A phenylalanine on one of the target's helices sits amid a hydrophobic patch, beside a strand whose backbone is open for pairing. The target is the putative enoyl-CoA hydratase echA17 from Hyphomicrobiales, possibly a single domain of it.

Target sequence: MRDFHALLCEMDRYPGPLVCAVRGYAVGGALEFLLHADYVVADPACMVGFPEINHGLLPAAKGMRRAVGKLGLRAAQALLYWGELCDARKALEIGAINEIAAGTDVMSRGVEVCRHLRGKDQKLFAAIKRSLNLTGQMDDASLEAVTIEDLSAYLTEGSSADARARFLSKSSRKT

Starting minibinder, 74 residues: MRIYRVAFPGGTVIWPFPIPADDDDDADAAGLRQPIDPEADGEVRIGDARVRRVSPDEAAEENRREAERARRRR

Predicted complex (target, then binder):
Amino acid sequence: MRDFHALLCEMDRYPGPLVCAVRGYAVGGALEFLLHADYVVADPACMVGFPEINHGLLPAAKGMRRAVGKLGLRAAQALLYWGELCDARKALEIGAINEIAAGTDVMSRGVEVCRHLRGKDQKLFAAIKRSLNLTGQMDDASLEAVTIEDLSAYLTEGSSADARARFLSKSSRKT
Amino acid sequence: MRIYRVAFPGGTVIWPFPIPADDDDDADAAGLRQPIDPEADGEVRIGDARVRRVSPDEAAEENRREAERARRRR
């Protein structure tokens, strides 16, 4: 049996955009999974929550840490202390999901989001994602050093040099 | 595009959409890729989660069936 904690760690290390489309009841481990995604599109009838306290269970530390990181302490406390489910509208309000798929099915919208993010520079996306996932896990100086290393590697690549050259040529036309 | 179907007890279905880079090194969201080795049985258990790779068409068909079932319960 594979370790669920290790799966969540791999989601953090995945260099590309991780977009989730969800329906049904995303509770406990399912909500932990969603909180490790980069973007979540939910069906309008989706419910989320951490009901563990009502069942004599302790949520995993990684899940609780991620809940604070993504939702803020107050929203995380509300989910964890009450153990009650909230609907998709409330989940959107507190930041547990990014979007409710109104007017289209959740799968179609998830694909649209994937295509949009796929159009971004994937090495730059990966550097940003790495820095965001390290926020709160190291001091500011250490995080800056990692970000500078990632930027330095990006700036020495031919594709990034070409993008900068195109941008600068457009800017010089203004004057 | 690679889509993973992640199912939990109680009827939760999550379809993660890792953005493929079309080569093995970029597809190495190692945790997501390793549980869904093409040479395995196609579905693996990771804690309470059941994880397998599905096509976008298969996922869309499943979503349509679930939406129809939800409407009929009302």

That phenylalanine is target F33. The binder's first two strands gather around it, and the second pairs with the target backbone from V19 to R23. Each step mutates the incumbent, the best binder so far, and mutations carry forward only when the variant replaces it. Every structure and binding outcome here comes from computational prediction, and none has been measured.

Q: What does W15R do in the binder's second strand?

A: Predicted affinity decreases sharply, and the starting design stays. Binder W15 pairs with the backbone of target A21 and lays its ring against A21, R23 and M107. With arginine, the binder cannot be placed reliably. Plausibly, it suffers from losing a broad nonpolar surface and bringing a positive charge beside target R23.

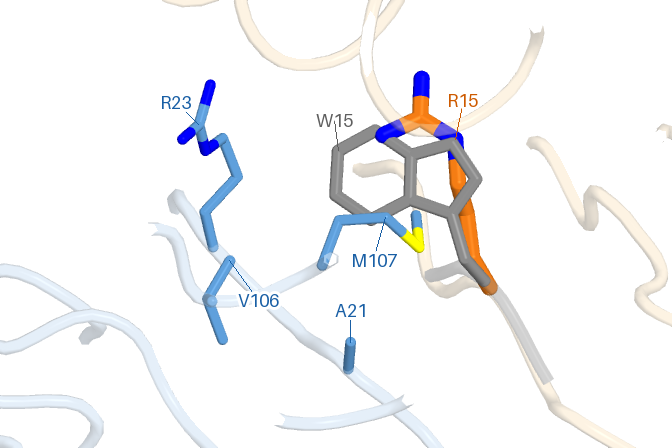
W15R near target A21, R23 and M107, with the old side chain gray, the new one orange and target residues blue. In every panel, a dashed line is a polar contact in that particular model; the text goes by what most predictions agree on, which may be fewer bonds.

Q: How does F8M+V13G, spanning the first two strands, fare?

A: It scores far below the incumbent and is dropped. Binder F8 nestles among target F4, G29, A30 and F33, while binder V13 pairs with the backbone of target R23. The variant yields no trustworthy complex. Glycine may loosen the strand, but the two effects cannot be separated here.

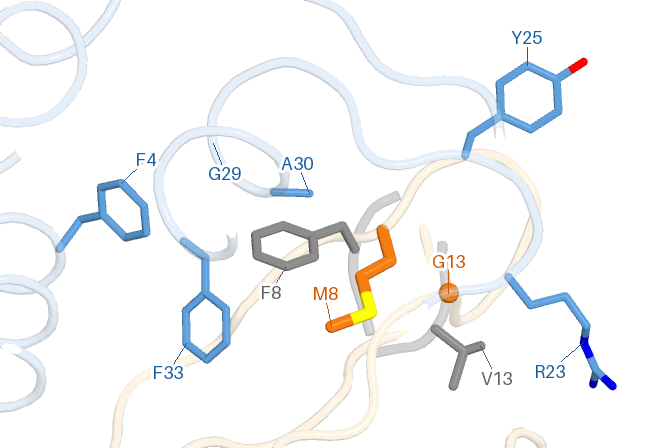
F8M+V13G with target F4, R23, A30 and F33.

Q: What about W15S+N63L?

A: The modelled interaction gets much weaker, so neither mutation stays. Serine removes the ring lying over target A21 and M107, and leucine cannot make the hydrogen bond from N63, in the binder's second helix, to target R23. Either loss could matter, and the variant's placement is too uncertain to tell.

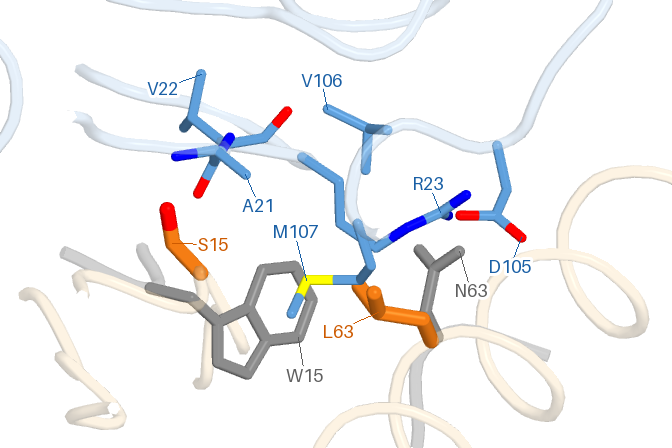
W15S+N63L laid onto the earlier design's pose, near target A21, R23 and M107.

Q: Suppose the only mutation is F8N?

A: The variant is predicted to bind far more weakly and is set aside. No dependable arrangement emerges. A small polar amide is probably a poor replacement for a ring in the greasy space between target F4 and F33.

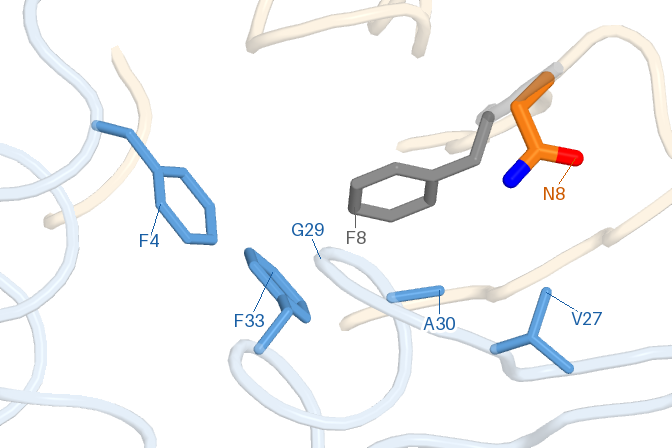
F8N among target F4, G29, A30 and F33.

Q: What follows from F17Y+I19V, in the second strand and the loop beyond?

A: Predicted affinity hardly moves, and the incumbent stays. Tyrosine keeps the pairing with target V19 and most ring contacts, giving up target A21 but hydrogen-bonding to the M107 backbone. Valine still meets target C114 and R118 but loses backbone bonds to Y14 and P17. Gains and losses may offset each other.

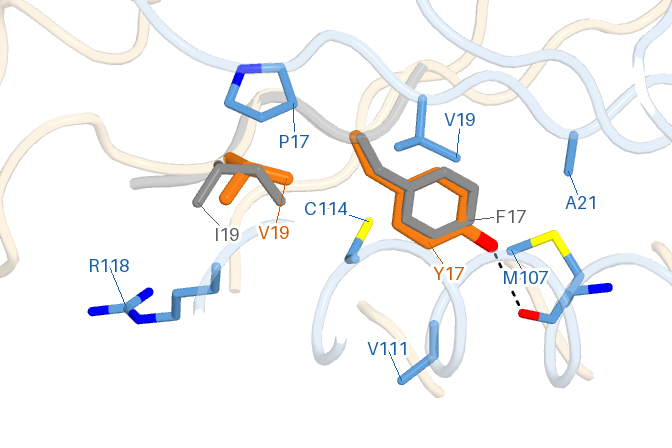
F17Y+I19V with target P17, V19, M107, C114 and R118.

Q: And D22P, farther along that loop?

A: It scores about level with the incumbent and is not kept. The aspartate has no consistent partner, whereas proline reaches target P15, Q122 and K123, and binder D23 gains a salt bridge to that lysine. Contacts with target F33 and R2 slip elsewhere, perhaps cancelling any benefit.

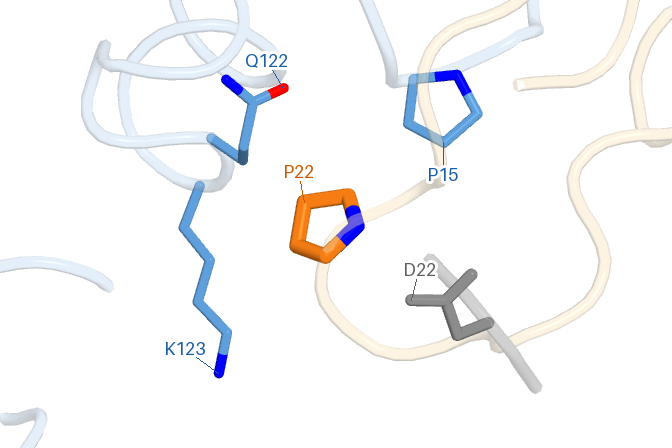
D22P near target P15, Q122 and K123, with the old binder laid onto the new pose.

Q: What happens with I14P, in the second strand?

A: Predicted binding weakens greatly, so isoleucine remains. It rests against target C20, V22, A30, F33 and L34, while the proline variant finds no convincing position. Proline lacks a backbone NH and fits strands poorly, so it may disturb both the pairing and the hydrophobic fit.

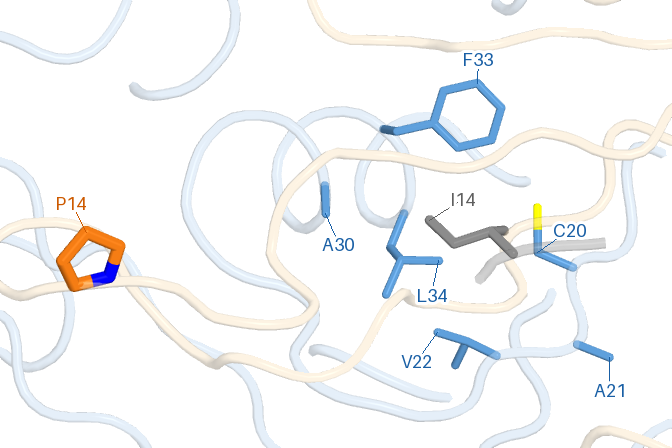
I14P laid onto the earlier design's pose, beside target C20, V22, F33 and L34.

Q: Where does A29I+P35L, in the first helix, lead?

A: The modelled interaction gets stronger, and this variant becomes the incumbent. Alanine only grazes target Y14, but isoleucine settles against it. Leucine replaces a proline with no stable contact, meeting target A6, L7 and E10 and hydrogen-bonding through its backbone to target R2. Added nonpolar coverage may explain the gain, though neither mutation is tested alone.

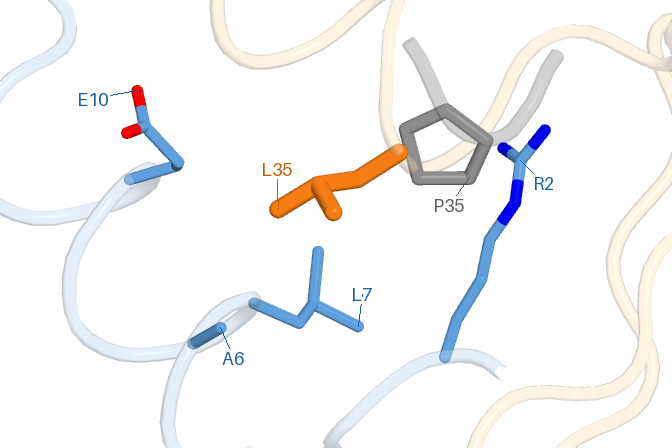
P35L with target R2, A6, L7 and E10.

Q: How does I14M+E66Y compare?

A: Predicted affinity is about the same, and the incumbent holds. Methionine keeps target V22, F33 and L34 and trades C20 for A30, suggesting that this patch accepts another flexible hydrophobic shape. In the second helix, tyrosine stays against target R23 without glutamate's salt bridge.

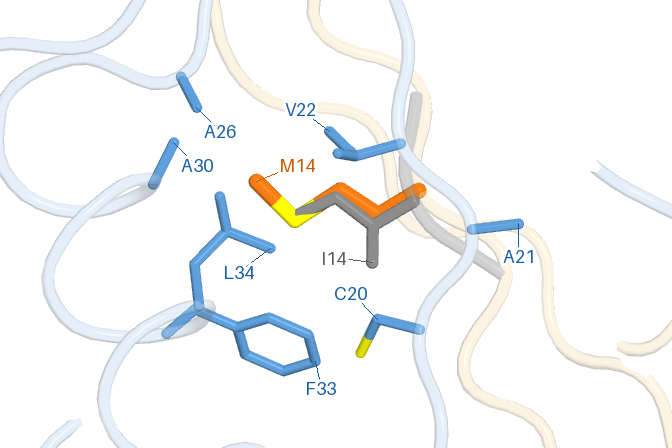
I14M among target V22, A30, F33 and L34.

Q: What comes of I29A+Q34L?

A: The modelled interaction is essentially unchanged, and neither mutation carries forward. Restoring alanine loses this position's contact with target Y14, while leucine preserves glutamine's backbone bond to target R2. This hints that binder L35 matters more than I29, though Q34L and shifts elsewhere cloud the comparison.

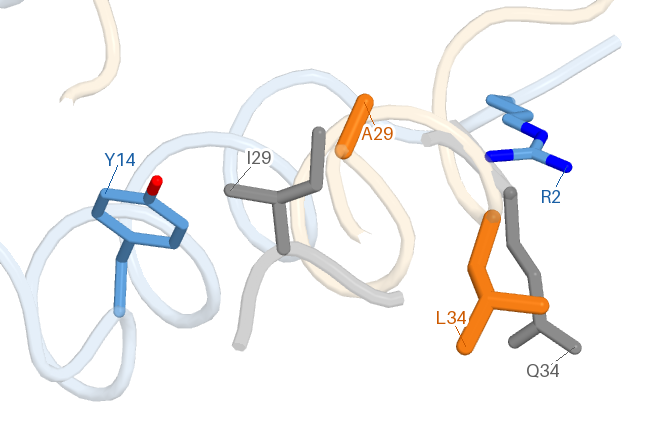
I29A+Q34L beside target R2 and Y14.

Q: What is the effect of D28K+E66F, one in each helix?

A: The pair roughly ties with the incumbent, which stays. Aspartate leans on target P15, whereas lysine just brushes Y14 and P15. Phenylalanine keeps contact with target R23 but forfeits the salt bridge, so that charge pair again looks dispensable.

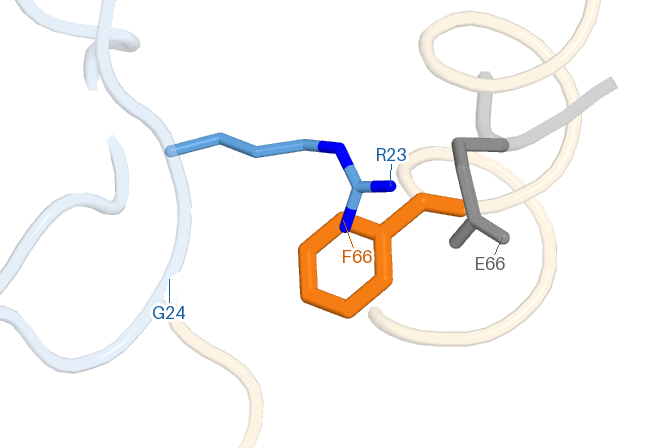
E66F next to target R23 and G24.

Q: Back in the second strand, what does P16L do?

A: The variant is predicted to bind more tightly and takes over as incumbent. Proline touches target F33, while leucine spans both F33 and L18. Nearby, binder I19 regains a backbone bond to target P17. Leucine probably fills the hydrophobic space better, and it may also allow a more regular strand.

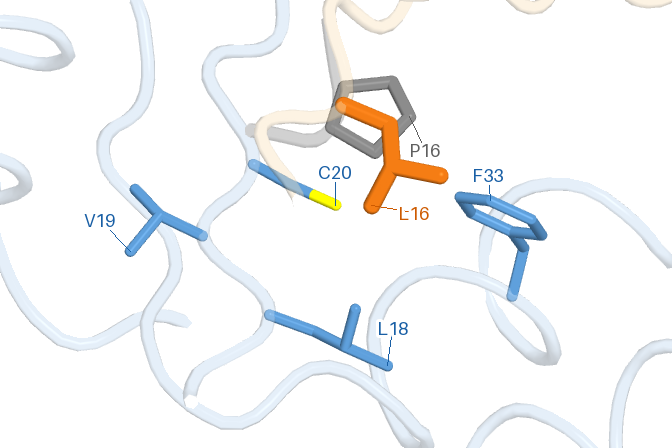
P16L with target L18, V19, C20 and F33.

Q: How does F8M+D28N turn out?

A: Predicted affinity holds steady, and the pair is not adopted. Methionine retains target F4, G29 and A30 but loses F33, and asparagine touches target P15 as aspartate does. Since methionine is tolerated here, V13G becomes the likelier cause of the drop with F8M+V13G, although the surrounding design has changed.

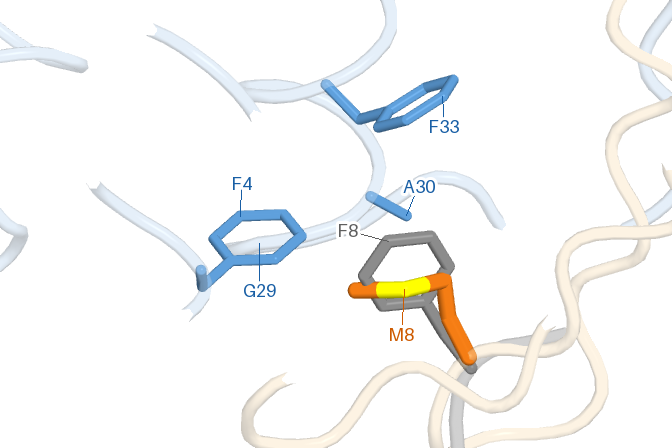
F8M among target F4, G29, A30 and F33.

Q: What about G31N+E66M, in the two helices?

A: Predicted affinity increases, and both mutations join the incumbent. Asparagine, like glycine, only skims target E10, and methionine lies against target R23 as glutamate does. Elsewhere, binder M1 gains target V111 while other contacts fade. The contacts do not explain the gain or show which mutation supplies it.

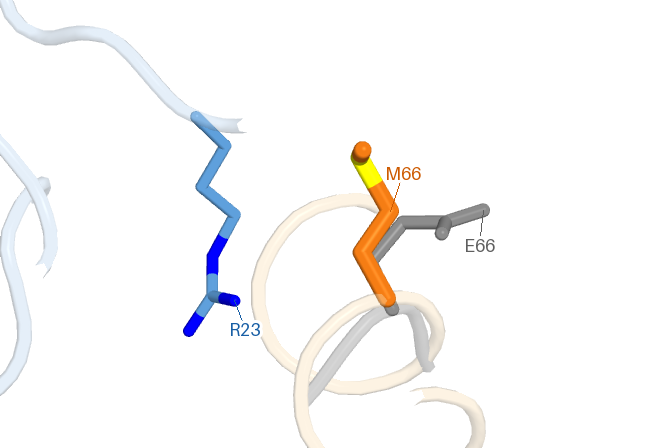
E66M beside target R23.

Q: What does F17V+D28E do?

A: It scores much like the incumbent, which remains. Valine preserves the backbone pairing with target V19 and the contact with C114, but loses the ring's contacts with target V19, M107 and V111. Glutamate keeps target P15 and lets go of R13. At binder position 17, the backbone may count for more than the ring.

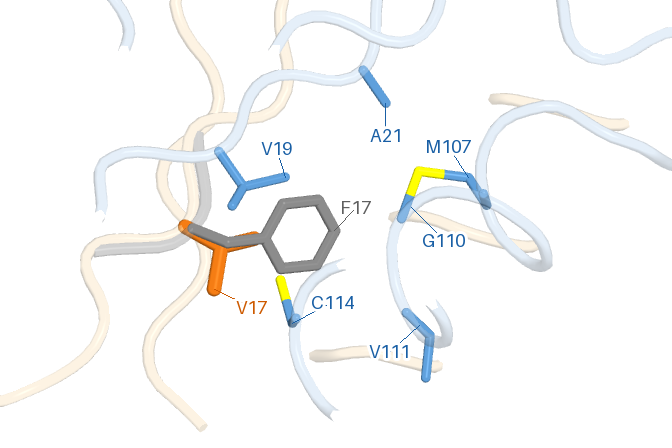
F17V with target V19, M107, V111 and C114.

Q: And V6I+T12Q, in the first two strands?

A: Modelled binding barely changes, so the incumbent stands. Isoleucine meets target F33 just as valine does. Glutamine stays against target Y25, loses A26 and A30, and hydrogen-bonds to the target backbone at V27 instead of Y25. This end of the interface seems able to rearrange.

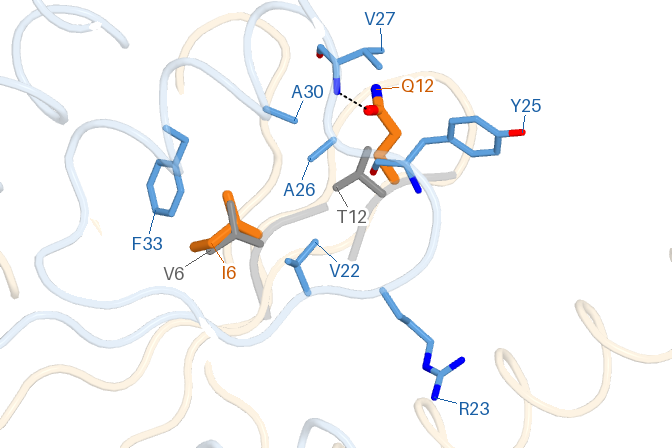
V6I+T12Q near target Y25, V27, A30 and F33.

Q: What does D28E do by itself?

A: Predicted affinity stays about where it is, and aspartate is retained. The longer side chain again keeps target P15 and loses R13. This suggests that D28E is not masking a large cost of F17V when the two come together.

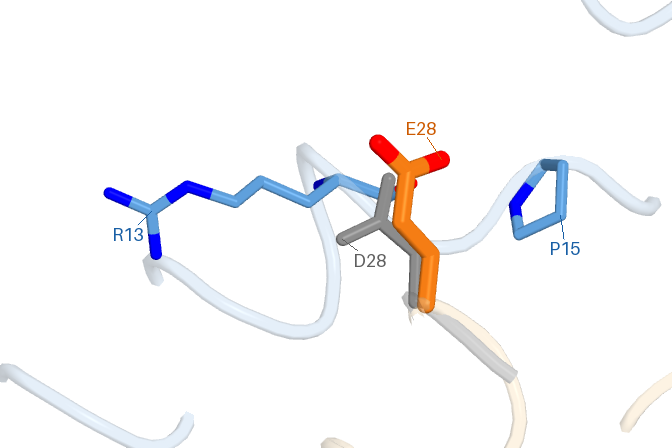
D28E beside target R13 and P15.

The best design overall carries P16L+A29I+G31N+P35L+E66M. It is predicted to bind far more tightly than the starting design, with a confidently modelled interface.

Final sequence: MRIYRVAFPGGTVIWLFPIPADDDDDADIANLRQLIDPEADGEVRIGDARVRRVSPDEAAEENRRMAERARRRR

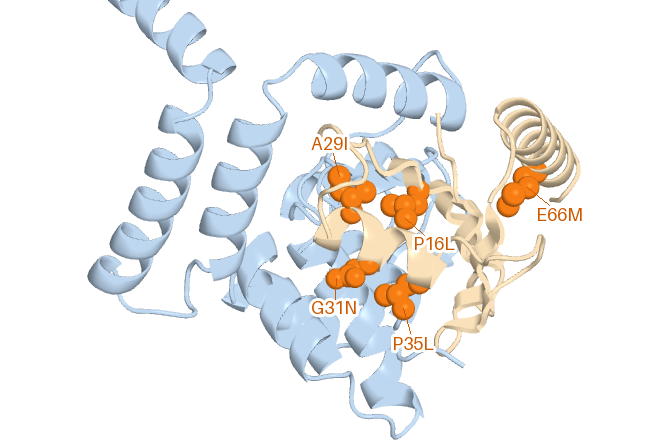
The whole final complex, with the target pale blue, the binder pale orange and side chains that differ from the start as orange spheres.

What, then, does this target want? The predictions favor a binder strand paired with target V19 to R23, carrying hydrophobic side chains on both faces. Around target F33, they favor phenylalanine or methionine at binder position 8, isoleucine or methionine at 14, and leucine over proline at 16, the only gain traced to a single mutation. On the other face, they favor binder W15 over target A21, R23 and M107, while binder position 17 accepts phenylalanine, tyrosine or valine.

Beyond the strands, the predictions favor nonpolar contact from the binder's first helix, probably through L35 more than I29, and they favor binder N31 and M66 together, for unclear reasons. Charge at binder position 28 and a salt bridge from 66 appear to matter little. They argue against asparagine at binder position 8, arginine at 15 and proline at 14 and, less certainly because each comes with another mutation, against serine at 15 and glycine at 13.